# Shaping a nanobody against an iclR-type HTH domain

A lone tryptophan sits in a loop at the binding site of the target, an HTH iclR-type domain-containing protein from Thermoprotei. The binder is a nanobody. All structures and binding outcomes here are computational estimates, and none has been measured.

Target sequence: MDLDEDHKAILDVLSKYGELNITRIVRYTGLHFRTVTRKLKDLVVNGYVEERRYGRLRLYRIKGKPWGYEMFSP

Starting nanobody: QVQLVESGGGLVQAGGSLRLSCVVSGSNFSLAYVGWYRQAPGKQRELVAAISLSGLTNYVDSVKGRFTISKDNAKKTVYLQMNSLKPEDTADYFCNLYSILNPDPEVWGQGTQVTVSS

In silico complex, binder last:
């Protein structure tokens, strides 16, 4: 699938922080909650992101080996 | 198989400008973080500038305000616009990428030499 700017923003924050819930993804990307929910579902269905459960929490991370995003961090 | 071809280097006087290009062939350029590195004789290779998936950029302090990294996903090309060049910018310049689908970014191109004369 072709990734748009919203998909890439979500992937960037997951690369930087590792594993996040939706609330954190919304906060760090600045995208609206409905946009994050829809785009995150696209990324999970297409195999770019995995959803993991810790009790009632749903956490998301890039599928496979996490990237070292530190080269783009302050 | 990923291949990287740097170009645009050359000899320029101090205060001049050059635009480097890095053409990437292989999978999924739009899913790669890309960086420009440089290596002067007798020194370690150092990161100069980087661009994220969404286009966020970062630079080492010594080039901030003078260098601009950008990319064109359609052309699978990353650029480094170098303005106000100084003799201390003299080095071999290399690009490298980290694909989100291929976590082992071992591939380097031949580089492109930049020589800044005083």
């Amino acid at each position: 699938m072709d990734l748009d700017e919203d998909h890439k923003a979500i992937l960037d924050v997951l690369s930087k922080y590792g594993e996040l819930n939706i609330t954190r993804i919304v906060r760090y990307t600045g995208l609206h909650f409905r946009t994050v929910t829809r785009k995150l579902k696209d990324l999970v269905v297409n195999g770019y992101v995995e959803e993991r459960r810790y009790g009632r929490l749903r956490l998301y991370r890039i599928k496979g080996k996490p990237w070292g995003y530190e080269m783009f961090s302050p | 198989q990923v291949q990287l071809v740097e170009s645009g280097g050359g000899l320029v006087q101090a205060g001049g400008s050059l635009r480097l290009s890095c053409v990437v062939s292989g999978s999924n350029f739009s899913l790669a973080y890309v960086g420009w590195y440089r290596q002067a004789p007798g020194k370690q290779r150092e990161l100069v500038a980087a661009i994220s998936l969404s286009g966020l950029t970062n630079y080492v302090d010594s080039v901030k305000g003078r260098f601009t990294i950008s990319k064109d996903n359609a052309k699978k090309t990353v650029y480094l616009q170098m303005n106000s060049l100084k003799p201390e910018d003299t080095a071999d310049y290399f690009c490298n990428l980290y694909s989100i689908l291929n976590p082992d970014p071992e591939v380097w191109g031949q580089g492109t030499q930049v020589t800044v004369s005083s």

Numbering runs sequentially along each chain rather than by an antibody scheme. Each trial mutates the reference, meaning the best nanobody so far.

## The helix contacts and CDR3

Problem: Do S30H, Y33K and S52H together make the binder less effective?

Solution: Yes, predicted binding is weaker, with no reliable pose. In the reference, binder Tyr33 and Ser52 both hydrogen-bond to target Asp12 and rest against Phe72, while binder Ser30 only grazes target Lys8. Disturbing that network may be the cost, though no single mutation can be blamed.

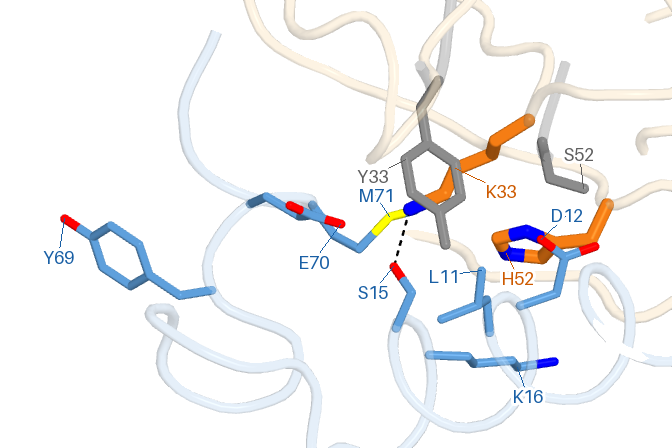
Y33K and S52H near target Asp12, Ser15 and Met71, with old side chains gray, new ones orange and target residues blue. Here and below, any dashes link polar atoms that lie close in one sampled model; the text follows the consensus of the predictions, so the two can differ.

Problem: In what direction, if any, do I51V, L56Y and I100V move binding?

Solution: Downward, in the prediction, and the pose becomes uncertain. The binder's CDR2 residues Ile51 and Leu56 make little or no contact, but Ile100 in CDR3 lies against target Leu11 and Ile62, making it the likeliest suspect.

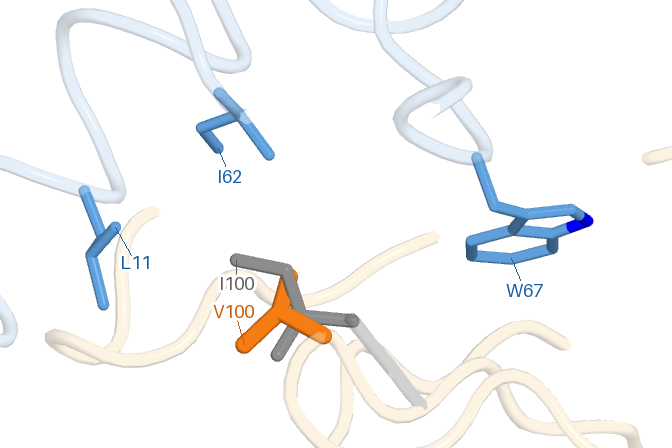
I100V with target Leu11, Ile62 and Trp67.

Problem: Does binding survive I100V alone intact?

Solution: No, it is predicted to weaken, again without a dependable pose. Valine is one carbon shorter than isoleucine and probably underfills the hydrophobic patch at target Leu11 and Ile62.

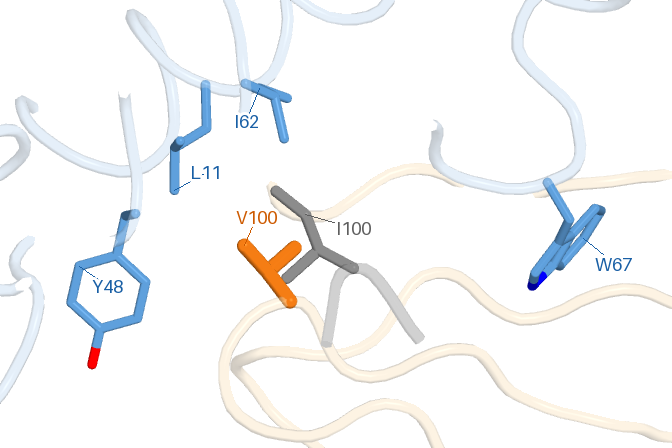
I100V with target Leu11, Tyr48, Ile62 and Trp67.

## The tryptophan loop and the neighboring helices

Problem: Do N58K, Y98R and D104G leave binding better or worse than the reference?

Solution: Better, by prediction, and all three carry forward. In CDR2, binder Lys58 extends the asparagine's hydrogen bonding from the backbone of target Met71 to that of Phe72 and Ser73. Binder Arg98 keeps the tyrosine's packing on target Trp67 and Met71, adds Gly68 and forms a salt bridge with Glu70. Binder Gly104 brushes target Trp67, where aspartate had no steady contact. The long, positive side chains plausibly suit these carbonyls and the acid, but the credit is shared.

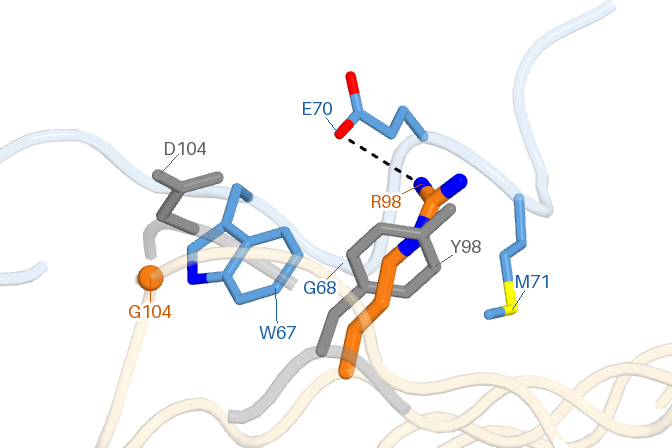
Y98R and D104G with target Trp67, Gly68, Glu70 and Met71.

Problem: Is the S30V, S54R, L56V variant worth pursuing?

Solution: No, it is predicted to bind far worse and has no trustworthy pose. Binder Ser30 and Leu56 are peripheral, whereas Ser54 hydrogen-bonds to target Asp12 and sits against Lys8. Arginine may be too bulky there, and too near that lysine's charge.

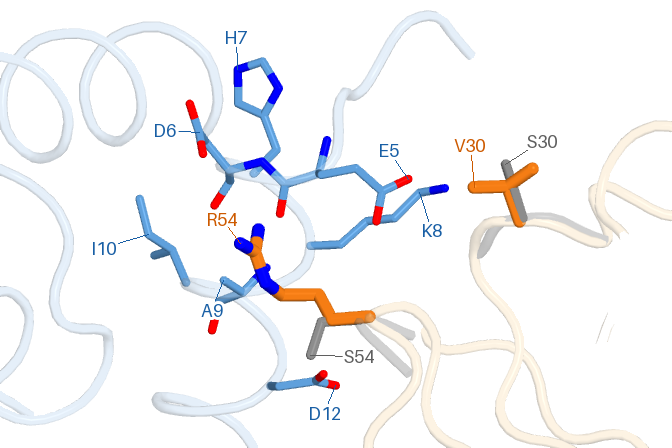
S54R and S30V, laid onto the earlier design's pose, near target Lys8, Ala9 and Asp12.

Problem: Do Y33F, S52D and G104E make the binder less effective?

Solution: Yes, much less in the prediction, with the pose unresolved. Phenylalanine lacks the hydroxyl that binder Tyr33 offers target Asp12 and Ser15, and aspartate at binder position 52 replaces another Asp12 partner with a like charge. Either could hurt, as could glutamate where binder Gly104 skims target Trp67.

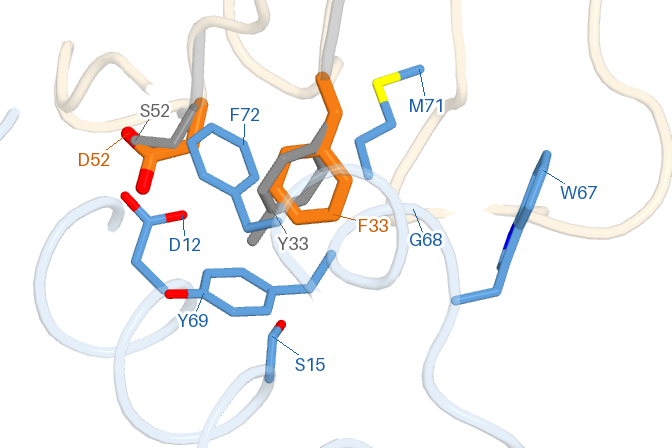
Y33F and S52D, laid onto the earlier design's pose, near target Asp12, Ser15 and Phe72.

## The CDR3 tip

Problem: Which way, if any, does P103Y move binding?

Solution: Upward, as computed, and this becomes the reference. Binder Pro103 packs against target Trp67, yet its replacement has no steady contact, so the contacts do not explain the gain. Removing proline may let the loop settle differently.

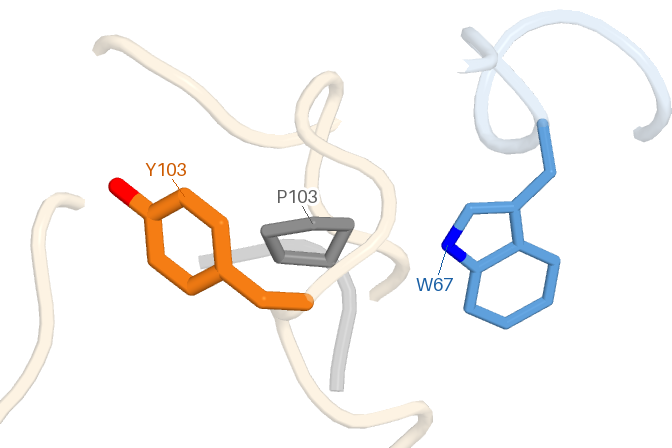
P103Y with target Trp67.

Problem: Does binding come through N102D intact?

Solution: No, predicted binding falls sharply. Binder Asn102 lightly touches target Lys65 and Trp67, and aspartate retains only the Trp67 touch. So small a contact change leaves the drop unexplained, although the new charge or the lost amide donor could matter.

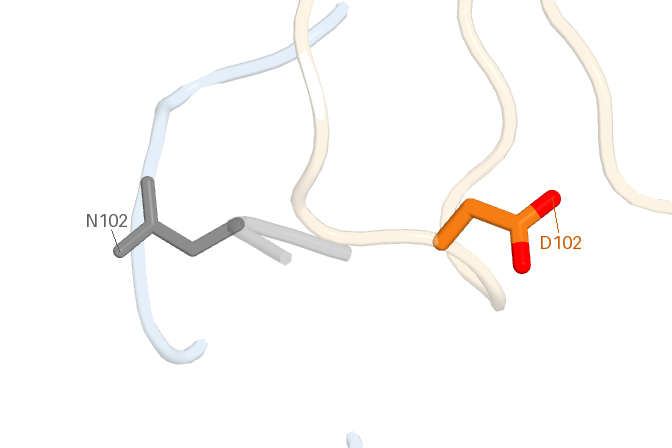
N102D, with the old binder laid onto the new pose and no target residue close enough to draw.

## The margin of CDR1

Problem: Does V34L leave binding better or worse than the reference?

Solution: Worse, in the model. Either side chain at binder position 34 only grazes target Met71, but binder Ser54 loses its packing on target Ala9. The larger residue may nudge the neighboring loops.

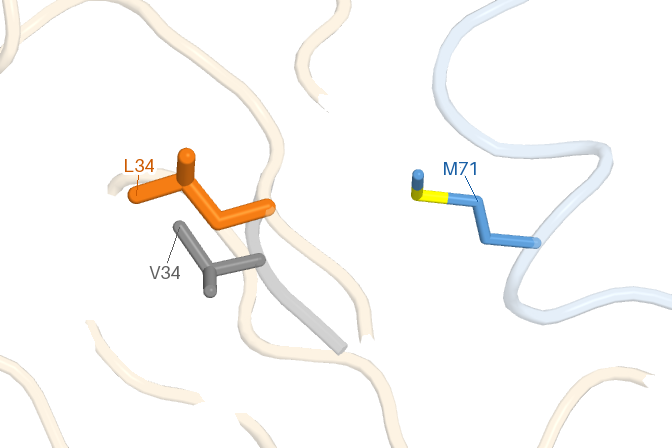
V34L with target Met71.

Problem: Is V34Y worth pursuing?

Solution: No, it is expected to bind far worse. Tyrosine likewise gains nothing at target Met71, and binder Ser54 again loses target Ala9. The penalty grows from leucine to tyrosine, suggesting limited room.

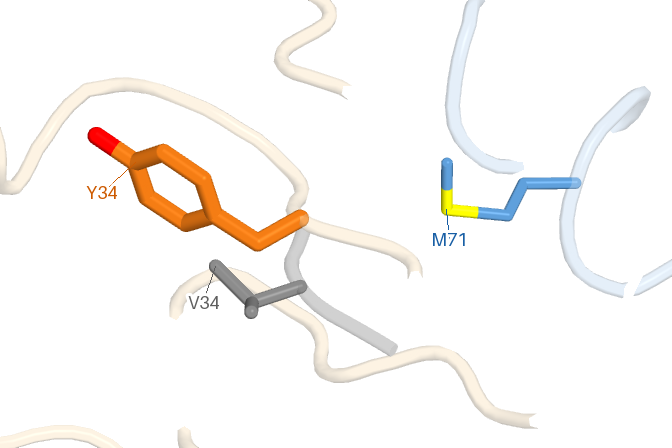
V34Y with target Met71.

## CDR2 and the flanks of CDR3

Problem: Do A50G, L53P and P105G make the binder less effective?

Solution: Yes, predicted binding is far weaker, and no convincing pose emerges. Binder Leu53 packs on target Lys8, Leu11 and Asp12 and forms a backbone hydrogen bond to Asp12, which proline, lacking an amide hydrogen, cannot donate. The glycines also remove binder Ala50's packing on target Met71 and Phe72 and binder Pro105's rigidity beside target Trp67. Any of these could contribute.

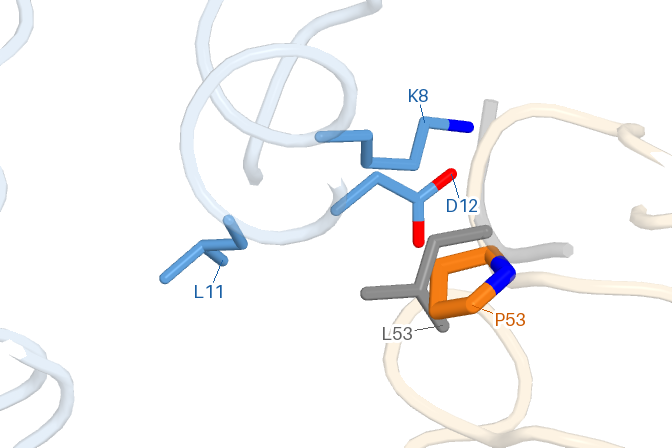
L53P with target Lys8, Leu11 and Asp12.

Problem: In what direction, if any, does S99D move binding?

Solution: Downward, by prediction. Binder Ser99 brushes target Trp67 and Gly68. Aspartate brushes only Trp67, and binder Ser54 loses target Ala9. A charge with no evident partner may be unwelcome here.

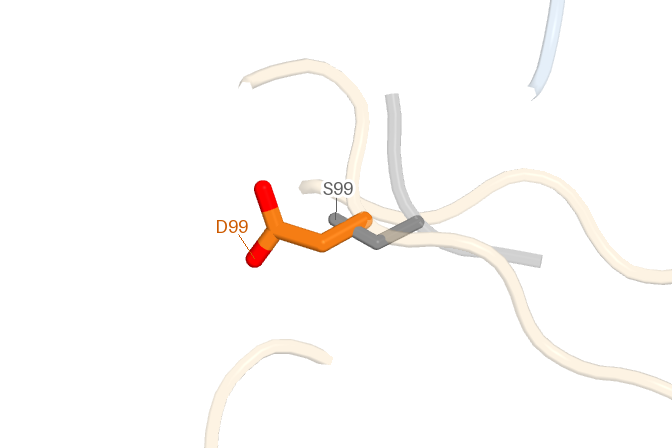
S99D, with no target residue close enough to draw.

Problem: Does binding survive N28D, K58N and N102D intact?

Solution: No, computed binding weakens greatly. Binder position 28 in CDR1 has no steady contact either way, and position 102 loses its faint ones. Binder position 58 trades a hydrogen bond to the target's Ser73 backbone for one to Met71. Binder Tyr103 gains a bond to the target's Lys65 backbone, while binder Ser54 loses target Ala9. N102D is costly alone, so the effect of reverting Lys58 remains unclear.

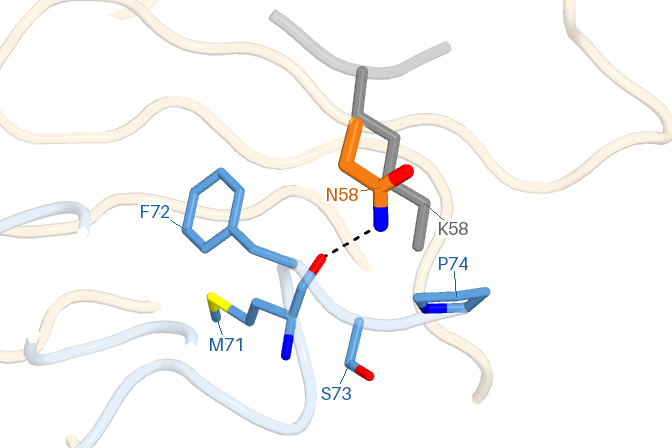
K58N with target Met71, Phe72, Ser73 and Pro74.

Problem: Does A50I leave binding better or worse than the reference?

Solution: Far worse, in the prediction, with no credible pose. Binder Ala50 already fits against target Met71 and Phe72, so branched isoleucine probably crowds them.

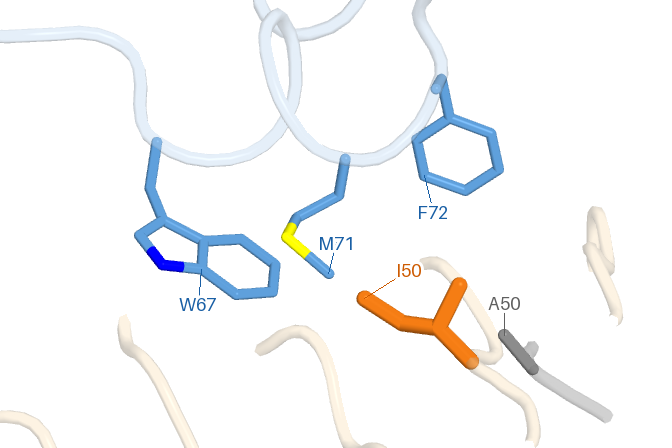
A50I with target Trp67, Met71 and Phe72.

## CDR1, CDR3 and the hydrophobic patch

Problem: Is the S30D, I100L, P105V variant worth pursuing?

Solution: Yes, it is predicted to bind far better, and all three mutations are kept. Where serine grazed target Lys8, binder Asp30 forms a salt bridge and packs on Lys8 and Leu3. Binder Leu100 retains target Leu11 and Ile62, adds Pro66 and makes a backbone-to-backbone hydrogen bond with Trp67. Binder Val105 bonds to target Trp67 through its backbone, where proline made only a light touch. Binder Tyr33 and Tyr103 also gain packing on target Asp12 and Trp67, respectively. Charge pairing and a better-seated CDR3 are plausible causes, though neither is isolated.

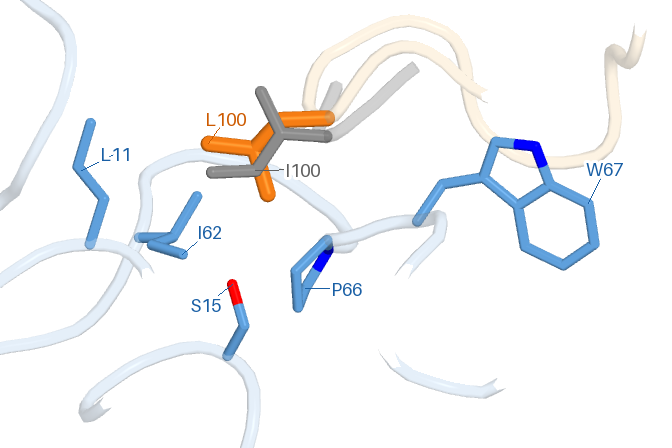
I100L with target Leu11, Ile62, Pro66 and Trp67.

Problem: Does G104L make the binder less effective?

Solution: Yes, markedly so in the model. Leucine, like glycine, merely skims target Trp67. Binder Glu106 gains packing on that tryptophan, but binder Val105 loses its hydrogen bond to it, and binder Tyr33 no longer packs on target Asp12. This loop shape may depend on glycine's flexibility.

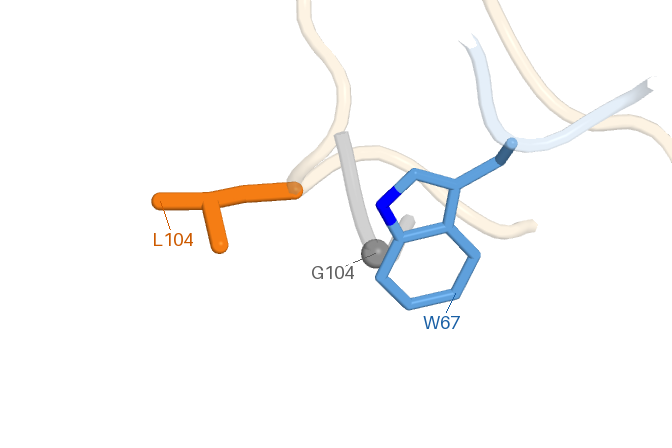
G104L with target Trp67.

Problem: Which way, if any, does L101F move binding?

Solution: Upward, as predicted, and it is kept. Binder Leu101 contacts target Tyr48, while phenylalanine reaches both Tyr48 and Ile62. The broader ring probably covers more of this hydrophobic surface.

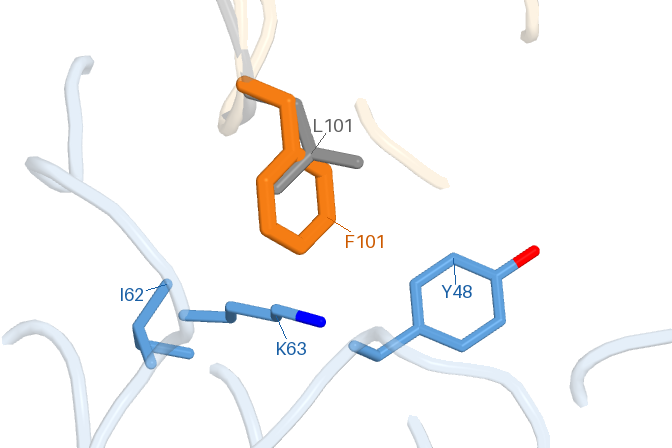
L101F with target Tyr48, Ile62 and Lys63.

## The interface as a whole

The best design carries S30D, N58K, Y98R, I100L, L101F, P103Y, D104G and P105V. It is predicted to bind far better than the starting nanobody, and its modelled interface is confident.

Final nanobody: QVQLVESGGGLVQAGGSLRLSCVVSGSNFDLAYVGWYRQAPGKQRELVAAISLSGLTKYVDSVKGRFTISKDNAKKTVYLQMNSLKPEDTADYFCNLRSLFNYGVEVWGQGTQVTVSS

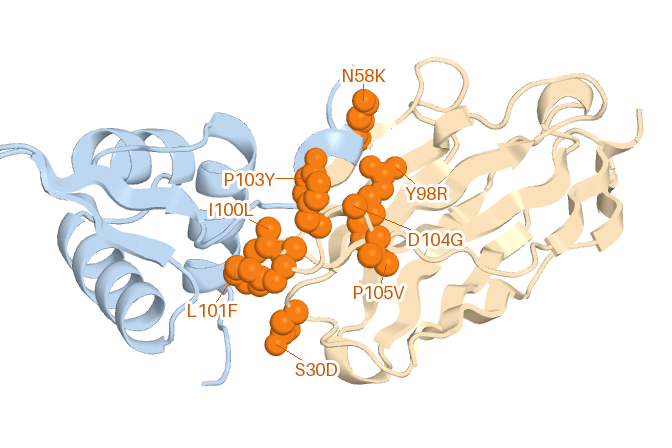
The final complex, with the target pale blue, the binder pale orange and side chains that differ from the start as orange spheres.

At the target's first helix, the predictions favor hydroxyl groups around Asp12, supplied by binder Tyr33, Ser52 and Ser54, with binder Leu53 packing alongside and Asp30 pairing with target Lys8. Around target Met71 and Phe72, they favor a small binder Ala50 and the long side chains of Lys58 and Arg98, although the arginine's salt bridge is absent from the final model.

In the binder's CDR3, they favor leucine at 100 against target Leu11 and Pro66, and phenylalanine at 101 against target Tyr48 and Ile62. Target Trp67 takes backbone hydrogen bonds from binder Leu100 and Val105, helped perhaps by Gly104, while binder Tyr103 now packs on it and hydrogen-bonds to target Lys65.

The predictions argue against extra bulk at binder positions 34, 50 and 104, valine at 100, and aspartate at 99 or 102. They also disfavor replacing the binder's partners for target Asp12, although those changes are tested only in combination.